# Reshaping a minibinder against calmodulin-like protein 4

The surface this binder covers on calmodulin-like protein 4 combines a hydrophobic patch, lined by helices, with glutamate-rich edges and loops that expose their backbone. The binder is a three-helix miniprotein of 75 residues.

Target sequence: QAKFLSQDQINEYKECFSLYDKQQRGKIKATDLMVTMRCLGASPTPGEVQRHLQTHGIDRNGELDFSTFLTIMHMQIKQEDPKKEILLAMLMADKEKKGYIMASELRSKLMRLGEKLTHKEVDDLFREADIEPNGKVKYDEFIHKITLPTEDY

Starting binder sequence: MKKEILKLYRKARRIVRFFLKNKILSEDAPDLVLNAFIRLYLLYKSLDVSSPEEIKKKLKKLTDFLESILEEEEE

Predicted complex (target, then binder):
């Protein structure tokens, strides 16, 4: 379901858009679309940027106004769904493609690399997702039980 | 103050999304991407209940780690 942007979000987007609207004509160059989107925290690939431009009929030498930029940002943020990204990461980690992981193994993975989660943080996550300490964690069920907004601020 | 924290959060998220989409080939990369996304999820949920300084410290630490891995993958 598409969601309406808050006034605060629109103001933030306008501030960033204005940094690249050098001629103050209410437009930015197509070549500035990717960096402008990144200014606002999106991570479009070059292919995604090209697809956005094609969808709106903007060639590489063209420009886009703020209204079109808002539409593109909304669509990009919608497809950057955090829950789907977590699911994809779990599937990538599931080398045997079982569709689940034992809770003890998930705890070990979360506490092993990077910015390690504490035992309390894992306990809280398991409680939120109704994970039994010695049970199976099905990826689809896990994703549906965690409460993360599907869009950014 | 919340704006600064959200900028840090979005930066870290951008790097993890890059790793997810570019199929970083390290043996530990799948676990690293999962850990990073879960950490970001938890930090995002704690924005209103944890101290801003603690959140900023954790976000900078995560970002520094992700950037070190990104430097290793760039040629």

All structures and effects described here were computed, and none was confirmed by experiment.

At the start, the binder's first helix ran past target residues Ser43, Glu80 and Glu85. Its second lay over the target's Ile86, Leu110 and Phe142, and its third met the target loop around Gly114. Each step altered the best design so far, called the parent sequence, and was compared with it.

## Step 1: P30G

P30G left predicted affinity about the same. The binder's Pro30 had rested against the target's Met92 and Ala93, whereas glycine only grazed Ala89 and Met92. Binder Tyr9 picked up contacts as others disappeared, perhaps evening things out. The parent sequence was kept.

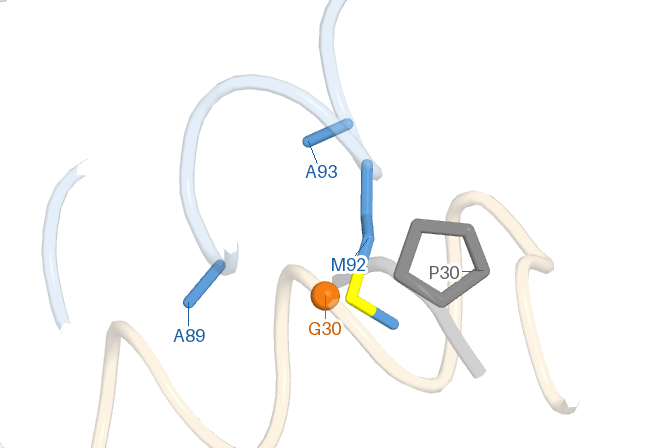
P30G is shown with the old side chain in gray, the new residue in orange, and target residues Ala89, Met92 and Ala93 in blue. Throughout, dashed lines are the polar contacts of just the one model drawn; some don't hold up in repeat predictions, and the text doesn't count them.

## Step 2: K21E/L25V/N35V/I38V

K21E/L25V/N35V/I38V was computed to be favorable and became the parent sequence. Binder position 21 traded a salt bridge with the target's Glu48 for one with Arg51, adding hydrogen bonds to Thr45 and the Glu48 backbone.

In the second helix, Val35 replaced asparagine's hydrogen bonds to the target backbone with nonpolar contact spanning the target's Leu110 and Leu113. The binder's shorter Val38 let go of target Ile86 but kept Leu110 and Phe142. Binder position 25 had no lasting contact either way. Valine plausibly suits this greasy patch, though no single substitution can take the credit.

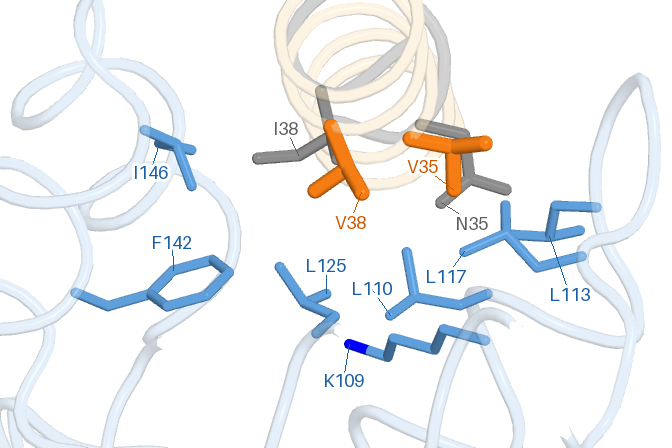
I38V and N35V are shown among target residues including Leu110, Leu113 and Phe142.

## Step 3: R39K

On its own, R39K was predicted to stabilize the complex, and it was carried forward. The arginine had formed a salt bridge with the target's Glu121 and hydrogen bonds to the backbone of Glu115 and Lys116. Lysine gave up the bridge and bonded to the backbone of Leu113 and Glu115, still lying against Leu117. Its compact charged tip may fit this loop's carbonyls better.

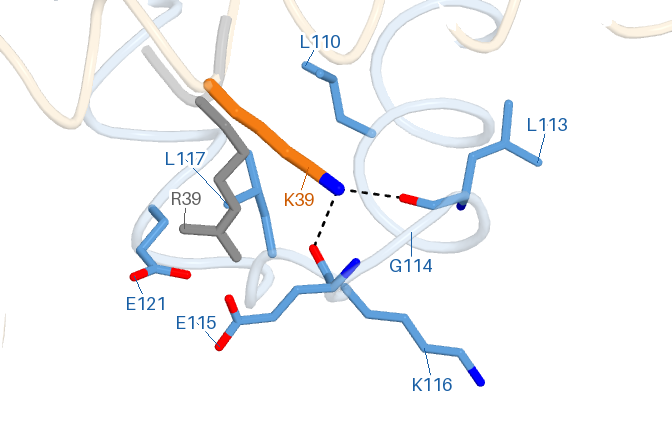
R39K is shown beside the target's Leu113, Glu115, Leu117 and Glu121.

## Step 4: L6F/E27Q/P30G

The computed effect of L6F/E27Q/P30G was neutral, so the parent sequence stood. Phenylalanine met the target's Leu148 as leucine had. Binder position 27 lost a backbone hydrogen bond to target Lys95, and Gly30 kept only faint contact where proline had leaned on the target's Met92 and Ala93. These effects may have been small or may have cancelled.

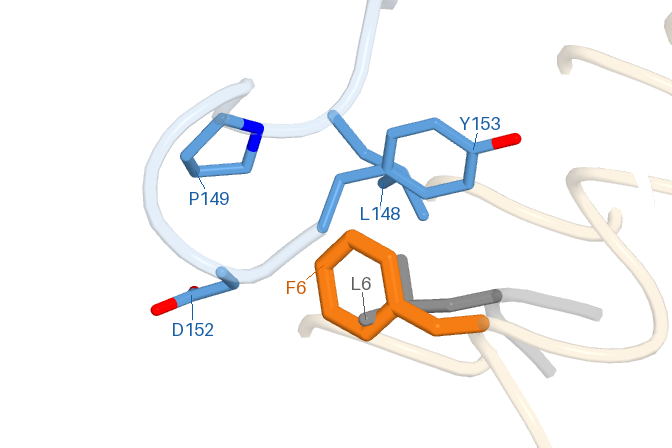
L6F is shown with target residues Leu148, Pro149, Asp152 and Tyr153.

## Step 5: K11Q

K11Q was expected to reduce affinity and was dropped. The lysine had only brushed the target's Ser43, and glutamine made no lasting contact. Next door, binder Arg10 lost its backbone hydrogen bond to that serine. An indirect effect or the loss of positive charge near an acidic target could be responsible, but the direct contacts explain little.

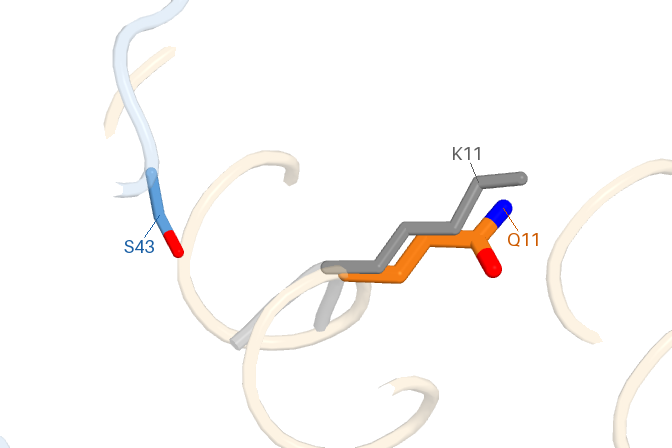
K11Q is shown near the target's Ser43.

## Step 6: R17D/Y41L/F65W

R17D/Y41L/F65W was predicted to destabilize the complex severely and was discarded. Binder Arg17 had formed salt bridges with the target's Glu48, Glu80 and Glu85. Aspartate, short and of the same charge as that cluster, kept none of them. Binder Leu41 lacked tyrosine's hydrogen bond to target Glu128, while Trp65 stayed against target Gly114. The binder also shifted position. Charge reversal is a likely contributor, though it was not tested alone.

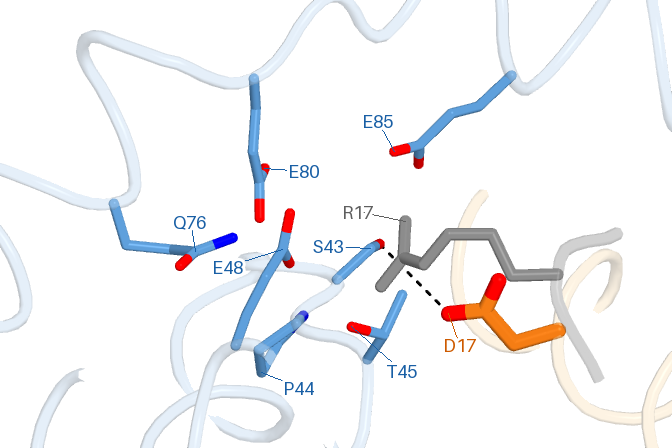
R17D is shown with target residues including Ser43, Glu48, Glu80 and Glu85.

## Step 7: Y9I/R14I/V16L

Y9I/R14I/V16L was computed to be unfavorable, leaving the parent sequence in place. Isoleucine could reproduce neither binder Tyr9's hydrogen bond to the target's Leu148 backbone nor binder Arg14's bond to target Ser43. Binder Leu16 exchanged the target's Leu88 for Ile86. The lost polar contacts may have outweighed any relief from removing a positive charge beside target Arg38.

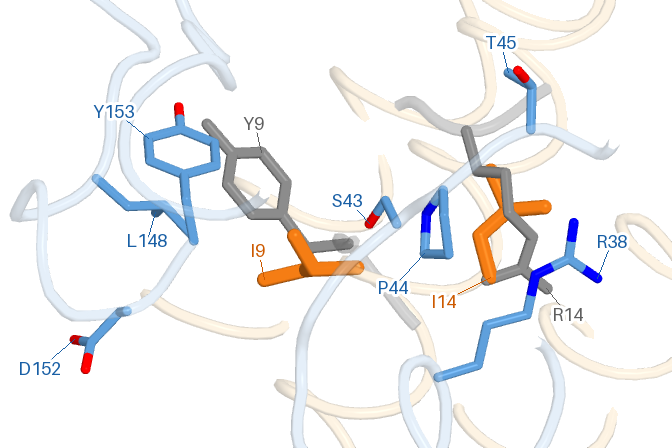
R14I and Y9I are shown with target residues including Arg38, Ser43, Leu148 and Tyr153.

## Step 8: R14V/F19Y/V38F/E73K

A sharp reduction in affinity was expected from R14V/F19Y/V38F/E73K, which was not kept. Binder Val14 still touched target Ser43 but lost the hydrogen bond and arginine's wider reach. Binder Phe38 added the target's Leu125 and Ile146 to its neighbors, Tyr19 stayed on target Met92, and position 73 remained off the interface. The ring at 38 may have crowded its pocket, but the losses at 14 could also account for the result.

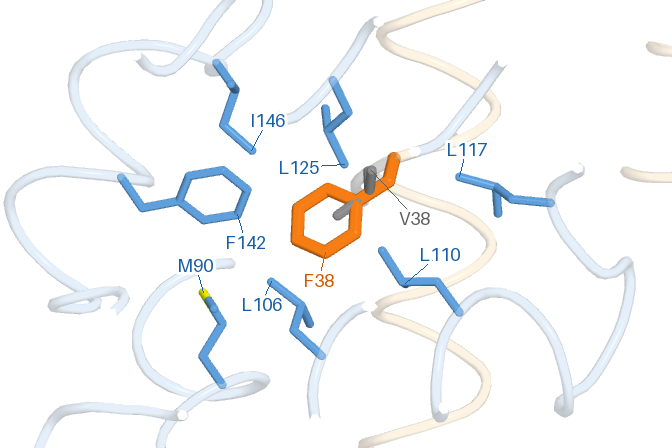
V38F is shown amid the target's Leu110, Leu125, Phe142 and Ile146.

## Step 9: F19I

The single substitution F19I was predicted to destabilize the complex and was set aside. Both side chains contacted the target's Met92. The losses appeared farther away, where binder Leu6 left target Leu148 and binder Tyr9 left target Pro82 and Ile86. Isoleucine branches close to the backbone and may have changed how the first helix sat.

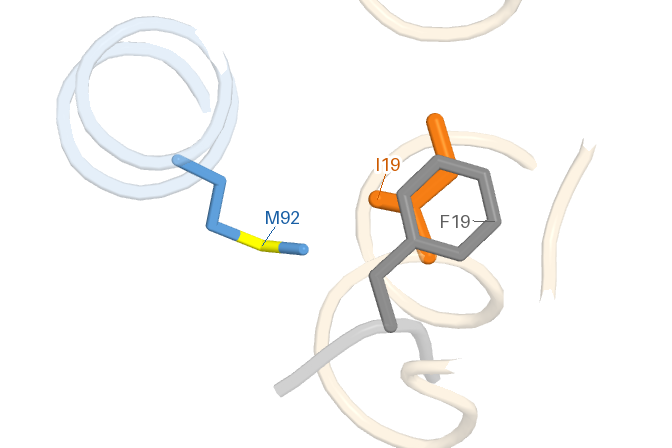
F19I is shown next to the target's Met92.

## Step 10: Y9L/E21V/V35R

Y9L/E21V/V35R was computed to be strongly unfavorable and went no further. Binder Leu9 held none of tyrosine's contacts, and Val21 lost the hydrogen bonds to the target's Thr45 and Glu48. Binder Arg35 bonded to the backbone of target Lys109 but brought a charge alongside Leu110 and Leu117. The binder settled differently, possibly reflecting both the missing hydrogen bonds and the cost of a charge among nonpolar groups.

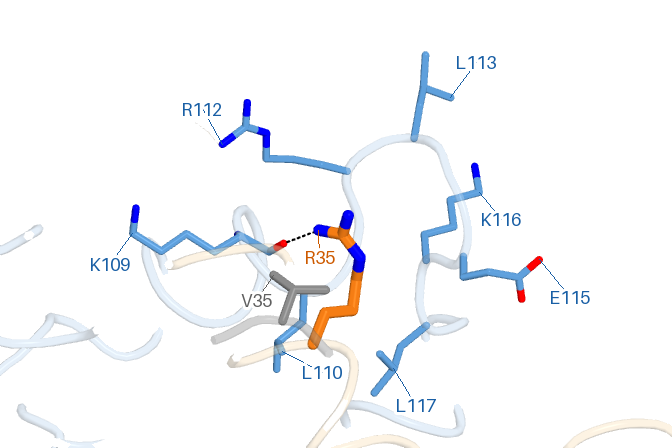
V35R is shown with target residues including Lys109, Leu110, Leu113 and Leu117.

## Step 11: L6F/V33L/K57E

Expected to enhance affinity, L6F/V33L/K57E became the parent sequence. Binder Leu6 had met only Leu148 in the target's tail, while phenylalanine extended to Pro149 and Glu151 too. Binder Leu33 skimmed the target's Ala89 and Met92, and position 57 stayed out of contact. The ring's broader coverage is an appealing explanation, but L6F was also part of the neutral step 4, so its companions may matter.

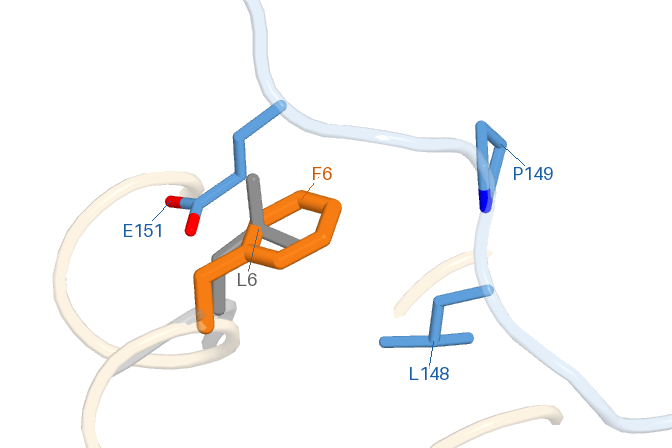
L6F is shown against the target's Leu148, Pro149 and Glu151.

## Step 12: F6Y/K11Y/R13S/L40A

F6Y/K11Y/R13S/L40A was predicted to destabilize the complex greatly and was rejected. Serine reduced binder Arg13's salt bridge with target Glu85 to a hydrogen bond. Binder Tyr6 bonded to the target's Pro149 backbone but left Glu151. The binder's Tyr11 only grazed target Ser43, and Ala40 lost a faint contact with target Leu148. New salt bridges near the binder's N terminus apparently could not compensate.

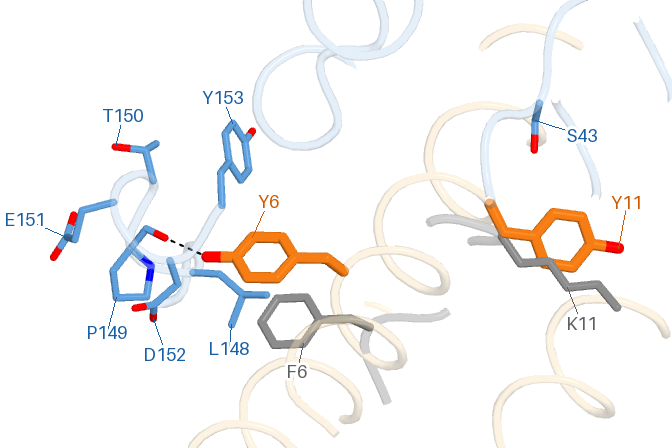
F6Y and K11Y are shown with target residues including Ser43, Leu148, Pro149 and Glu151.

## Step 13: F6Y/V16A/D31H/L32I

With F6Y/V16A/D31H/L32I, affinity was expected to fall steeply, and the parent sequence was retained. Histidine removed binder Asp31's salt bridge to target Lys109, and Ile32 drew back from target Leu113. Binder Tyr6 behaved as in step 12, while position 16 remained marginal. The lost charge pair is a plausible cause, although F6Y, shared by both steps, cannot be cleared.

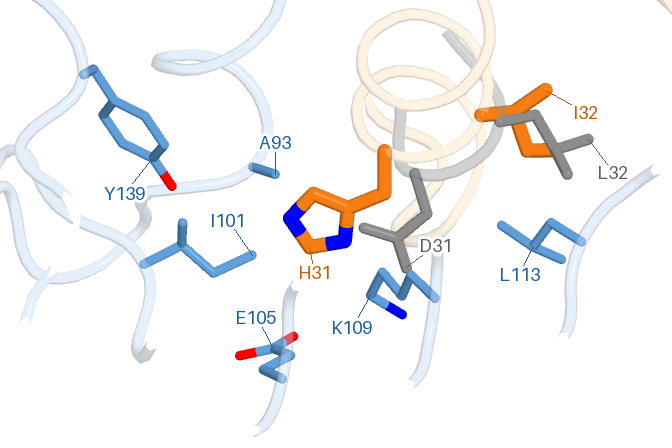
D31H and L32I are shown near target residues including Glu105, Lys109 and Leu113.

## Step 14: E27M

E27M was computed to be unfavorable and was not adopted. The glutamate, near the start of the second helix, had made only glancing contact with the target's Lys95, and methionine found no regular partner. A loose electrostatic attraction may have been lost, but the contacts offer thin evidence.

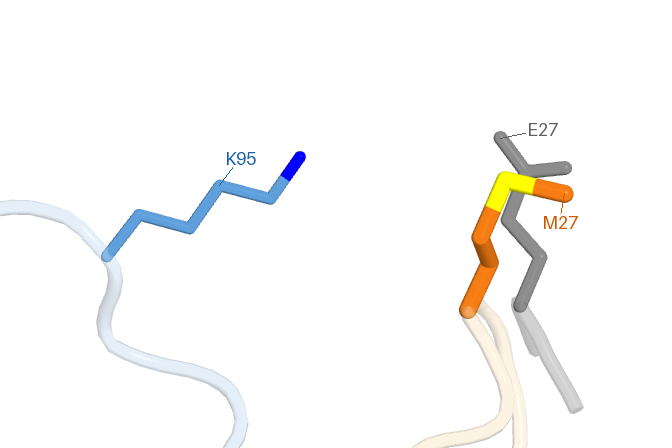
E27M is shown near the target's Lys95.

## Step 15: L20G/L33D/E75R

The prediction for L20G/L33D/E75R was a less stable complex, so the parent sequence stayed. Glycine removed the side chain that binder Leu20 had laid against target Leu88. Binder Asp33 put a charge near the target's nonpolar Ala89, and position 75 had no contact before or after. Lost hydrophobic contact and a more flexible first helix could both have contributed.

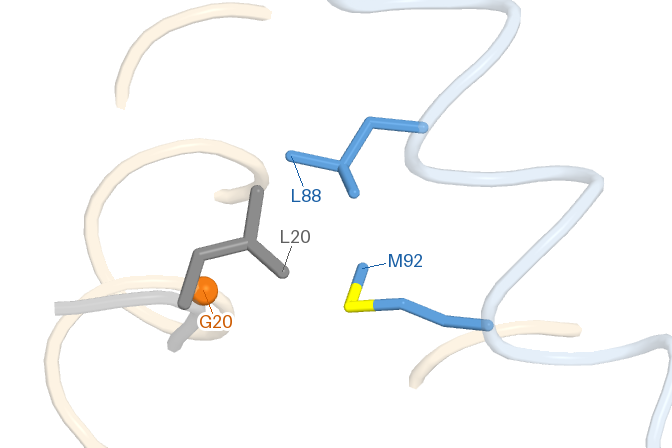
L20G is shown with the target's Leu88 and Met92.

## Step 16: R17E/L20K/L33M

R17E/L20K/L33M was computed to be highly unfavorable and was discarded. Glutamate at binder position 17 erased arginine's salt bridges and placed a negative charge beside target Glu85. Binder Lys20 still reached target Leu88, and Met33 lightly touched target Ala89. Together with step 6, this suggests that the acidic cluster disfavors an acidic partner, though both steps included other substitutions.

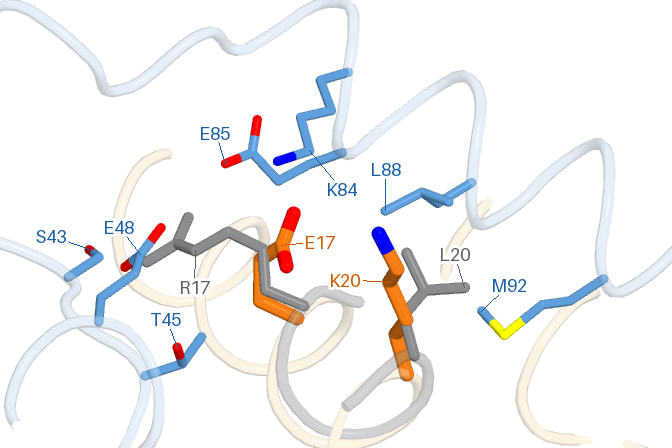
R17E and L20K are shown with target residues including Thr45, Glu48, Glu85 and Leu88.

## Step 17: K45R

Reduced affinity was expected for K45R, and lysine was retained. Either residue formed a salt bridge from the second helix to the target's Glu128, so the local contact does not explain the difference. Distant contacts rearranged, with binder Phe6 leaving target Glu151 and binder Tyr9 leaving target Ile86.

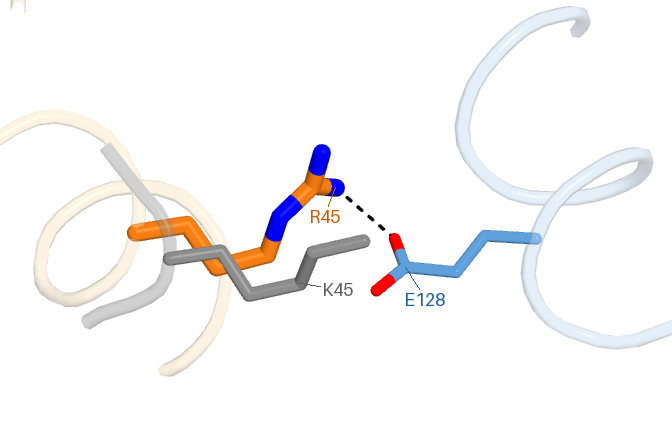
K45R is shown beside the target's Glu128.

## Step 18: K39V

K39V was predicted to destabilize the complex and was dropped. Valine touched the target's Glu115, but lysine's hydrogen bonds to the Leu113 and Glu115 backbone vanished, as did its contact with Leu117. Read alongside step 3, this suggests that the loop prefers a long hydrogen bond donor, with lysine's geometry fitting better than arginine's.

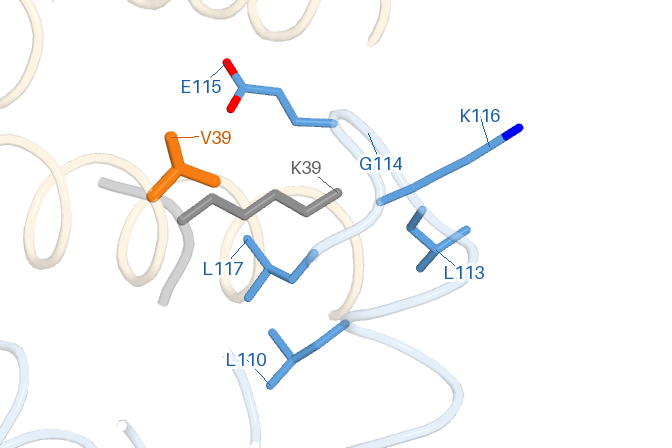
K39V is shown along the target loop from Leu113 to Leu117.

## Step 19: P30G

In this background P30G was computed to be favorable, and it was adopted. Glycine again replaced proline's contact with the target's Met92 and Ala93 with only a light touch. However, binder Glu27 now met target Ala93, and binder Val16 met target Glu85. Removing the rigid ring may have let neighbors settle. Since steps 1 and 4 were neutral, any such benefit seems to depend on the surrounding sequence.

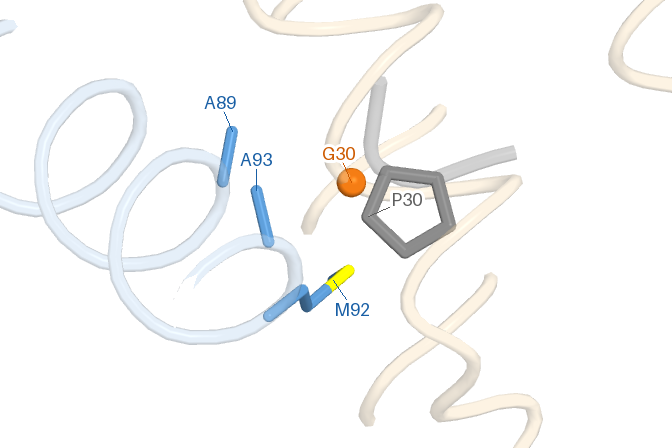
P30G is shown with target residues Ala89, Met92 and Ala93.

## The resulting design: L6F/K21E/L25V/P30G/V33L/N35V/I38V/R39K/K57E

The best design combined steps 2, 3, 11 and 19. It was computed to be far more favorable than the start, and its interface was predicted with confidence.

Final binder sequence: MKKEIFKLYRKARRIVRFFLENKIVSEDAGDLLLVAFVKLYLLYKSLDVSSPEEIKEKLKKLTDFLESILEEEEE

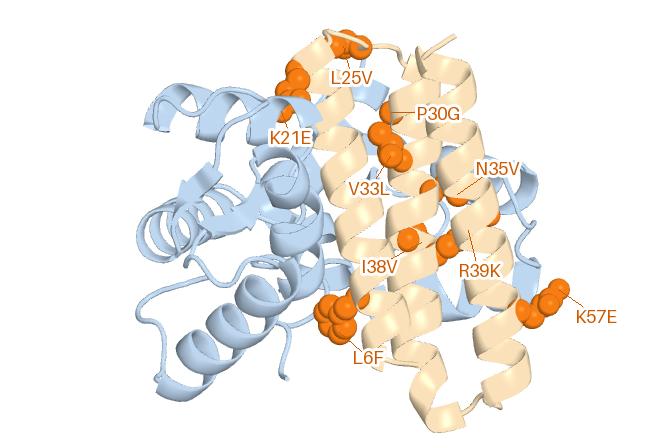
The whole final complex is shown with the target in pale blue, the binder in pale orange, and side chains that differ from the start as orange spheres.

## What this target wants from a binder

Along the binder's first helix, the predictions favor arginines at 13 and 17 facing the acidic patch around the target's Glu85. They also favor hydrogen bonding from binder Tyr9, Arg14 and Glu21, with Phe6 against the target's tail and Leu20 on its Leu88. Much of this evidence comes from grouped substitutions, so individual contributions remain uncertain.

On the second helix, the favored arrangement puts compact valines at 35 and 38 against the target's Leu110 region. Around them, binder Asp31 pairs with target Lys109, and binder Tyr41 combines hydrophobic contact with a hydrogen bond to target Glu128. Single substitutions support lysine at binder position 39 for bonding to the target's loop backbone. They also support keeping the binder's Lys11, Phe19, Glu27 and Lys45, for less evident reasons, while Gly30 helped in only one background.

The predictions argue most strongly against combinations that put an acid at binder position 17, introduce charge or bulk at 35 or 38, or remove the salt bridges at 13 or 31. They favor matching each side chain's size and charge to its patch of the target over simply adding contacts.